The surface to be covered on this bacterial acetylglutamate kinase is mostly helical, with some loop residues alongside. It combines a hydrophobic patch of leucine, isoleucine and methionine with polar and acidic side chains. Our binder is a nanobody of 123 residues. Every structure and every statement about binding here comes from computation, and none from experiment.

Target sequence: MHAPAPIRRLVEKALHIRRLTPEIENEINYELTRLGYISDVDYEALELLMSEMDAGRIKLVPNL

Starting nanobody: EVQLLESGGGEVQPGGSLRLSCAASGFTFRISYMSWYRQAPGKQREWVSVINLFGTASYAESVKGRFTISRDNAKNTLYLQMSSLRAEDTAVYYCAKEYPGLTTGREEDVDYWGQGTLVTVKP

Structure prediction before any mutation:
């Protein structure tokens, strides 16, 4: 288990509240742009988030 | 090896519609930022649209309201639905894989390009 990465923390937030908010999405976009790659840990976290969204357990909240 | 294979181009009358497809392989499509670019004869290639891993899309002003980018992660396929086509939309359309995190496409940040598919809007 690695030290927490910012992406992993952002995913954990979204999982906890069951929502991918514009704020969390923007932070994920920022981190991915900053890193320029996706580590194995971040990949696993993003896959989990996306699987939960596909299942309807997490909602993508639109930017209003 | 990364492959991006566009299809769906053709000839269409003004006001018509086309749907372009891009079959992707050789990378993890589901988490990738994907985009469409186009190049009209004698012009520089220009960004058209980008879609992130969550399905959030951005569009060049010239195509907003007429084009819709979408993705099907189960089929590793990117789409561009084009409607209300105009003569100035005539171009070779390219599928592109961007580096992670980009929400507006920059050609110099494209990781891999497809071969292109020609769209011709007849006068």

Residues are numbered sequentially along each chain, without an antibody numbering scheme. In the starting model, the binder's CDR1 loop reaches the target's acidic Glu47 and Asp54, CDR2 meets Glu25 and the hydrophobic patch around Met50, and CDR3 lies by Thr33 and Ile38. Each mutant is built on the best design so far, called the reference, and is compared with it. All swaps are in the binder.

The Pro100Ile mutant is predicted to be about as good a binder as the reference. Proline at this CDR3 position rests against target Ile38, and isoleucine keeps that contact while also reaching Leu32. The added hydrophobic contact brings no clear gain, so the starting design remains the reference.

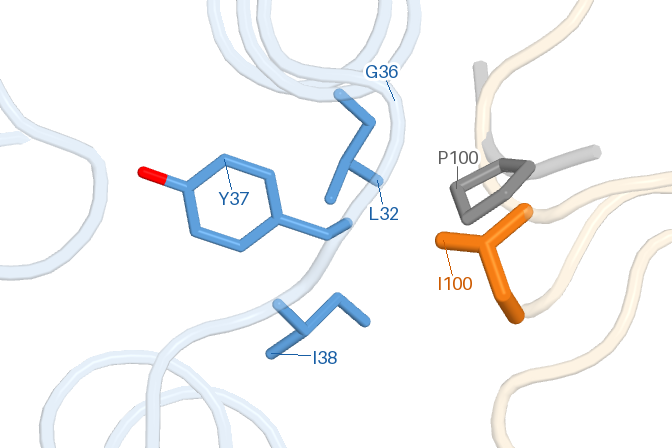
Pro100Ile, with the old side chain in gray, the new one in orange, and target Leu32, Gly36, Tyr37 and Ile38 in blue. The close-ups each come from a single predicted structure, whose polar contacts are dashed; the discussion ignores those that don't recur across predictions.

For this binder, Arg30Asn is expected to hinder binding. In CDR1, Arg30 lies against target Glu47 and Met50 and forms salt bridges with Glu47 and Asp54. The asparagine cannot be placed reliably, but a short, neutral side chain would presumably give up both bridges.

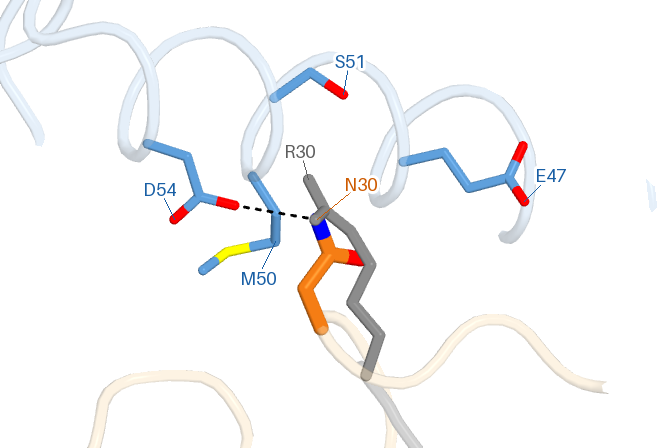
Arg30Asn beside target Glu47, Met50, Ser51 and Asp54.

For Leu102Lys, the computed verdict is strongly favorable. Leucine in this part of CDR3 only grazes target Thr33, whereas lysine settles against it. A long, flexible chain with a charged tip may suit this polar spot better than a branched hydrocarbon, although the contact alone hardly explains so large a gain. This mutant becomes the reference.

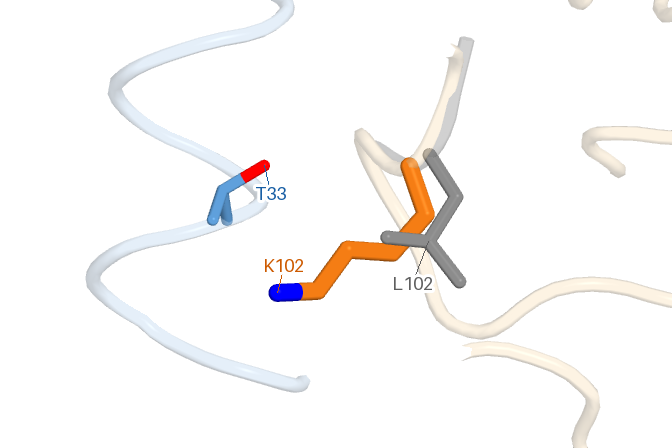
Leu102Lys beside target Thr33.

Following Thr56Tyr, the modelled complex shows greatly impaired binding. Thr56 in CDR2 both touches target Glu25 and hydrogen-bonds to it. No dependable arrangement emerges for tyrosine. It also has a hydroxyl, but carries it at the end of a bulky ring, probably too far out to make the same bond.

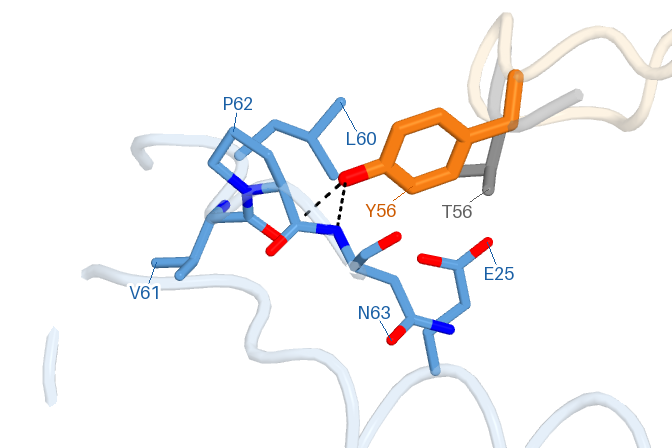
Thr56Tyr with target Glu25 and the stretch from Leu60 to Asn63.

The Arg30Gly mutant is predicted to engage the target far less strongly than the reference does. Its geometry is uncertain, but glycine has no side chain to pair with target Glu47 and Asp54 or to cover Met50. Together with the asparagine result, this suggests that the position needs reach and positive charge.

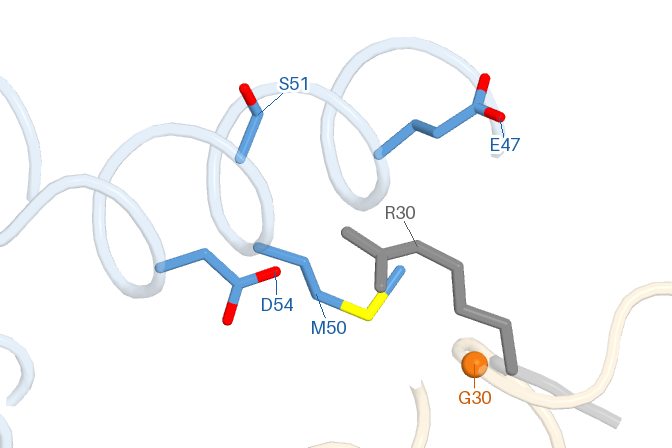
Arg30Gly beside target Glu47, Met50, Ser51 and Asp54.

Carrying both Tyr33Arg and Thr103Tyr, the next mutant is computed to be a much worse binder than the reference. The binder's Tyr33, in CDR1, hydrogen-bonds to target Asn29 and leans on Asn29 and Leu32, while Thr103 in CDR3 only brushes Asn29. Neither replacement has a well-defined position. Losing the tyrosine is a plausible cause, but a double swap cannot apportion the blame.

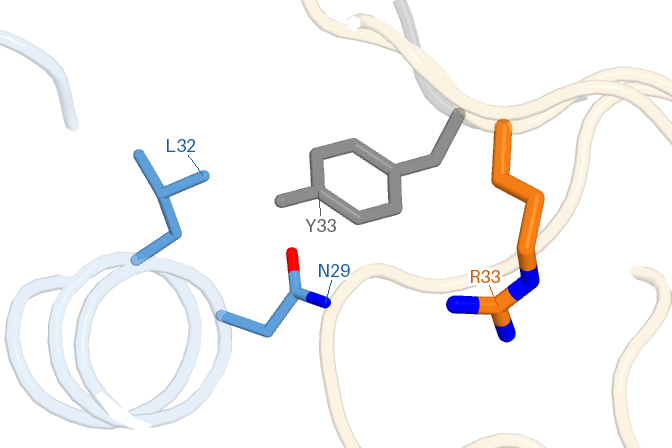
Tyr33Arg beside target Asn29 and Leu32.

Pro100Phe is predicted to hinder binding severely. In the current reference, Pro100 fits against the target loop formed by Gly36, Tyr37 and Ile38. Phenylalanine keeps Ile38 and gains Leu32 but loses the other loop contacts. Isoleucine touches the same target residues without penalty in the starting design, so the trouble may lie in the bulk of the ring.

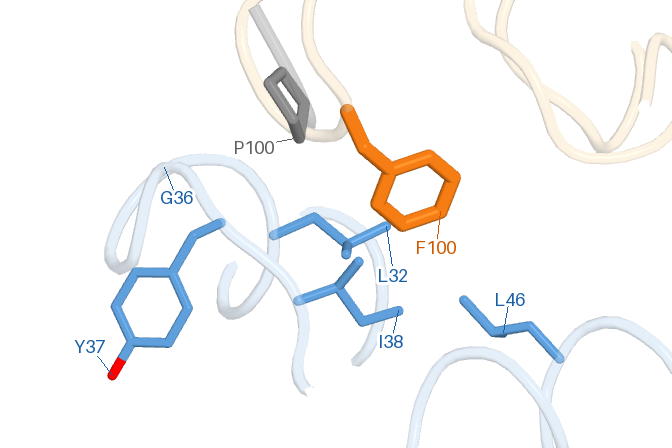
Pro100Phe among target Leu32, Gly36, Tyr37, Ile38 and Leu46.

For Leu53Tyr, the modelled verdict is strongly unfavorable. The binder's Leu53, in CDR2, sits on target Leu46 and Met50, both helical and hydrophobic. The model leaves the tyrosine's placement unresolved, but a large ring with a polar tip probably fits this greasy site poorly.

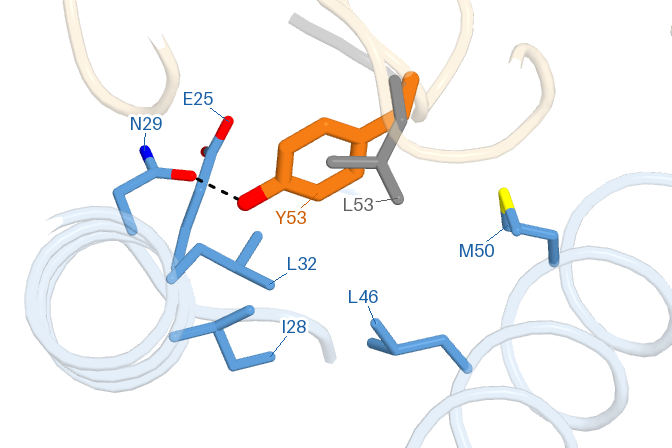
Leu53Tyr among target Glu25, Ile28, Asn29, Leu32, Leu46 and Met50.

After Tyr33Met, the complex shows much weaker predicted binding. Methionine, whose position is uncertain, is hydrophobic but cannot reproduce tyrosine's hydrogen bond to target Asn29 or lay a flat ring against Asn29 and Leu32. Because this swap comes alone, it is direct evidence that the binder's Tyr33 matters in the model.

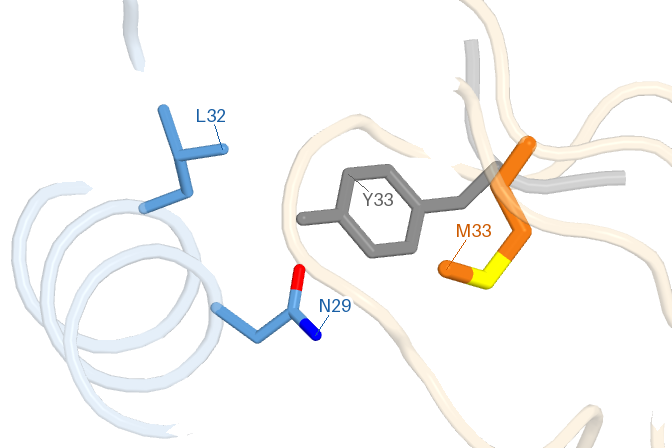
Tyr33Met beside target Asn29 and Leu32.

The Lys102Arg mutant is expected to engage the target more strongly than the reference does. Both side chains lie against target Thr33, so the contacts do not explain the difference. Arginine keeps the positive charge, and its broad guanidinium group may offer a better surface for packing. Arg102 is carried forward in the new reference.

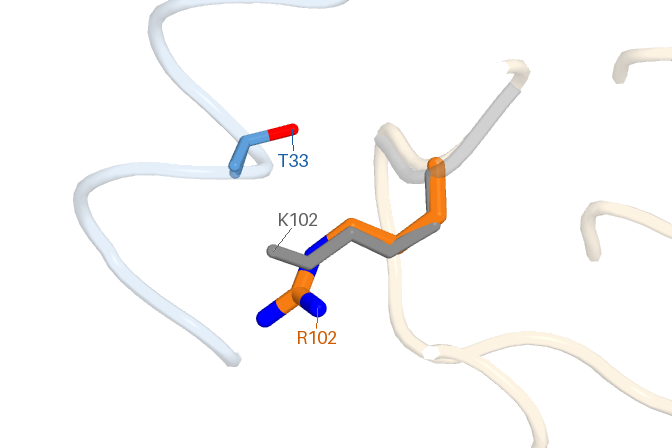
Lys102Arg beside target Thr33.

With Tyr33Arg and Arg102Gln together, the mutant is predicted to be a far poorer binder than the reference. The swaps remove the ring that meets target Asn29 and Leu32 and the charged side chain on target Thr33, and the model cannot say where either newcomer sits. The result agrees with the other losses of the binder's Tyr33, but leaves the effect of glutamine alone unknown.

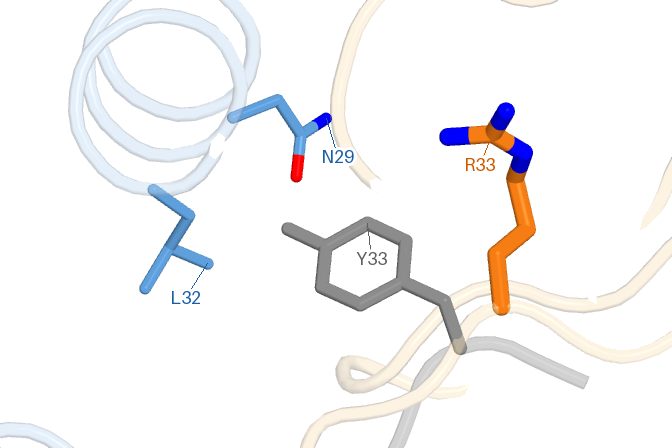
Tyr33Arg with target Asn29 and Leu32.

Combining Phe54Ile with Pro100Tyr greatly hinders computed binding. Phe54 in CDR2 has the broadest contacts of any binder residue, touching target Leu20, Glu25, Ile28, Leu49, Met50 and Met53. Neither new side chain is placed with confidence. Isoleucine may underfill the phenylalanine's site, tyrosine may crowd the target loop beside the proline, or both.

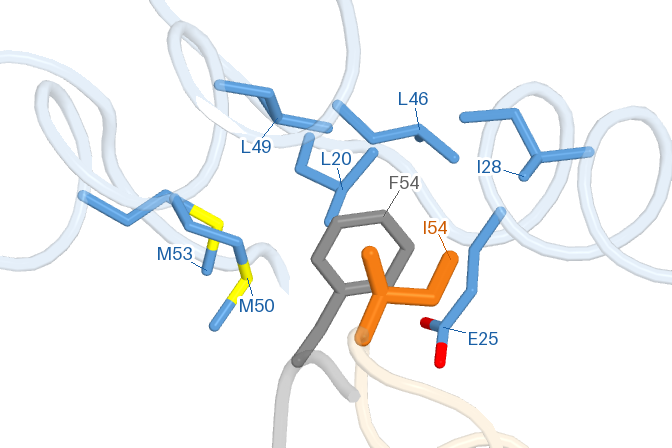
Phe54Ile among target Leu20, Glu25, Ile28, Leu46, Leu49, Met50 and Met53.

For Leu53Ile paired with Pro100Tyr, the predicted verdict is heavily unfavorable. In the reference, the leucine covers target Leu46 and Met50 and the proline covers Gly36 to Ile38, while the mutant gives no trustworthy picture of either site. The Pro100Phe result makes the aromatic ring a suspect, though isoleucine's different branching may also contribute.

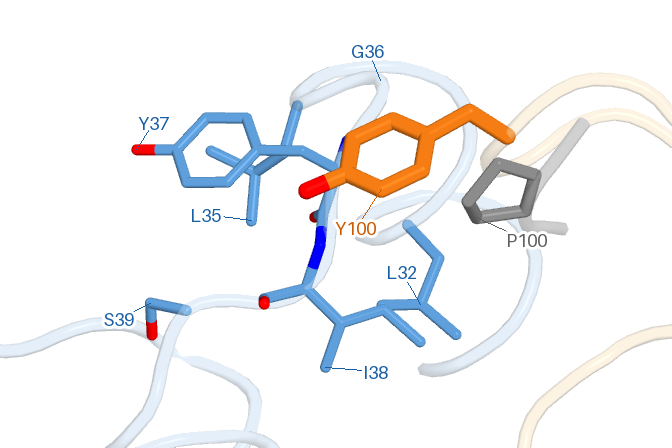
Pro100Tyr, with the mutant laid onto the reference's pose, beside target Leu32 and the stretch from Leu35 to Ser39.

Following Leu53Met, the modelled complex shows essentially unchanged binding. The binder's new methionine contacts target Leu46 and Met50 just as leucine does. Set beside Leu53Tyr, this suggests that the site accepts a nonpolar side chain of roughly leucine's size. The reference keeps its leucine.

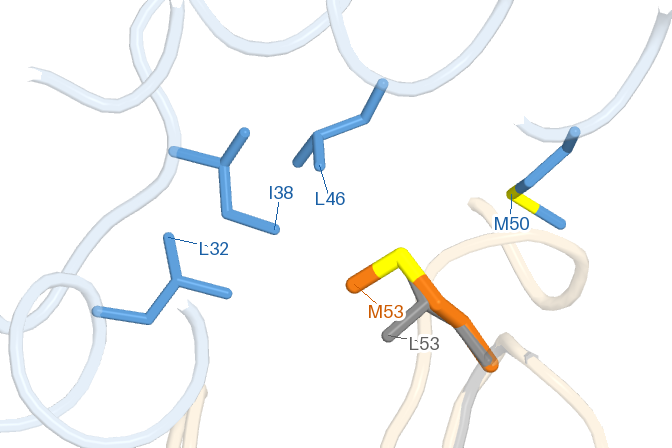
Leu53Met among target Leu32, Ile38, Leu46 and Met50.

The Pro100Glu mutant is computed to hold the target far more weakly than the reference does. Glutamate has no clearly defined placement, but it would bring a charge to where proline packs against target Gly36, Tyr37 and Ile38. Across the swaps at this position, a compact nonpolar side chain appears to fit best.

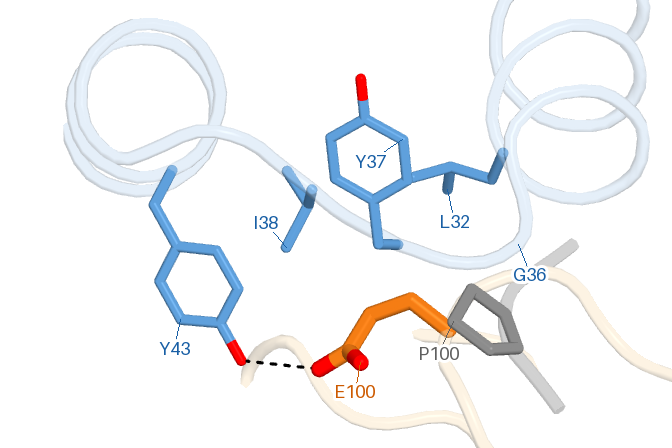
Pro100Glu among target Leu32, Gly36, Tyr37, Ile38 and Tyr43.

With Asn52Ser and Glu98Leu, the mutant is predicted to be a better binder than the reference. In CDR2, serine preserves asparagine's hydrogen bond to target Glu25 with a smaller side chain. At position 98 in CDR3, neither glutamate nor leucine makes a lasting contact with the target. The contacts therefore do not explain the gain, and neither swap can take the credit alone. Both are carried forward.

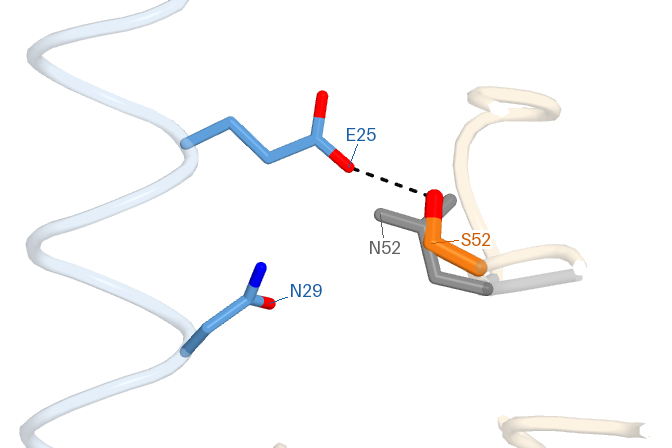
Asn52Ser beside target Glu25 and Asn29.

This mutant is the best of the series. It differs from the start by Asn52Ser, Glu98Leu and Leu102Arg, its predicted binding is far better, and its interface is modelled with confidence.

Final nanobody: EVQLLESGGGEVQPGGSLRLSCAASGFTFRISYMSWYRQAPGKQREWVSVISLFGTASYAESVKGRFTISRDNAKNTLYLQMSSLRAEDTAVYYCAKLYPGRTTGREEDVDYWGQGTLVTVKP

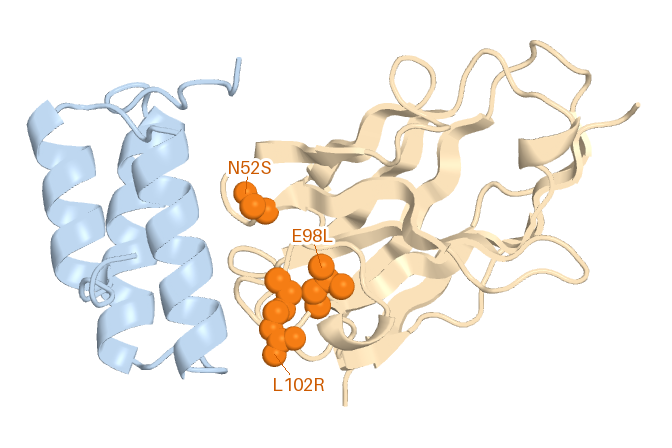
The whole final complex, with the target in pale blue, the binder in pale orange, and the side chains that differ from the start as orange spheres.

Against this target, the predictions favor a hydrophobic core supported by well-placed polar groups. In that core, binder Phe54 spreads across the hydrophobic patch, although no single swap tests its importance. Leucine or methionine at binder position 53 covers target Leu46 and Met50, and proline at 100 fits the target loop around Ile38, with isoleucine tolerated in the starting design. Binder Ile31 against target Ile38 and Tyr43, and the backbone hydrogen bond from binder Gly101 to target Thr33, are present at start and finish but untested.

Around the core, the predictions favor arginine at binder position 30 for target Glu47 and Asp54, tyrosine at 33 for Asn29 and Leu32, and small hydrogen-bonding side chains at 52 and 56 for Glu25, with Ser52 assessed only alongside Leu98. Position 102 does best with a long, positive side chain against target Thr33, preferably arginine. The swaps to avoid are those that remove the binder's Arg30 or Tyr33, put an aromatic ring at 53, 56 or 100, or place a negative charge at 100.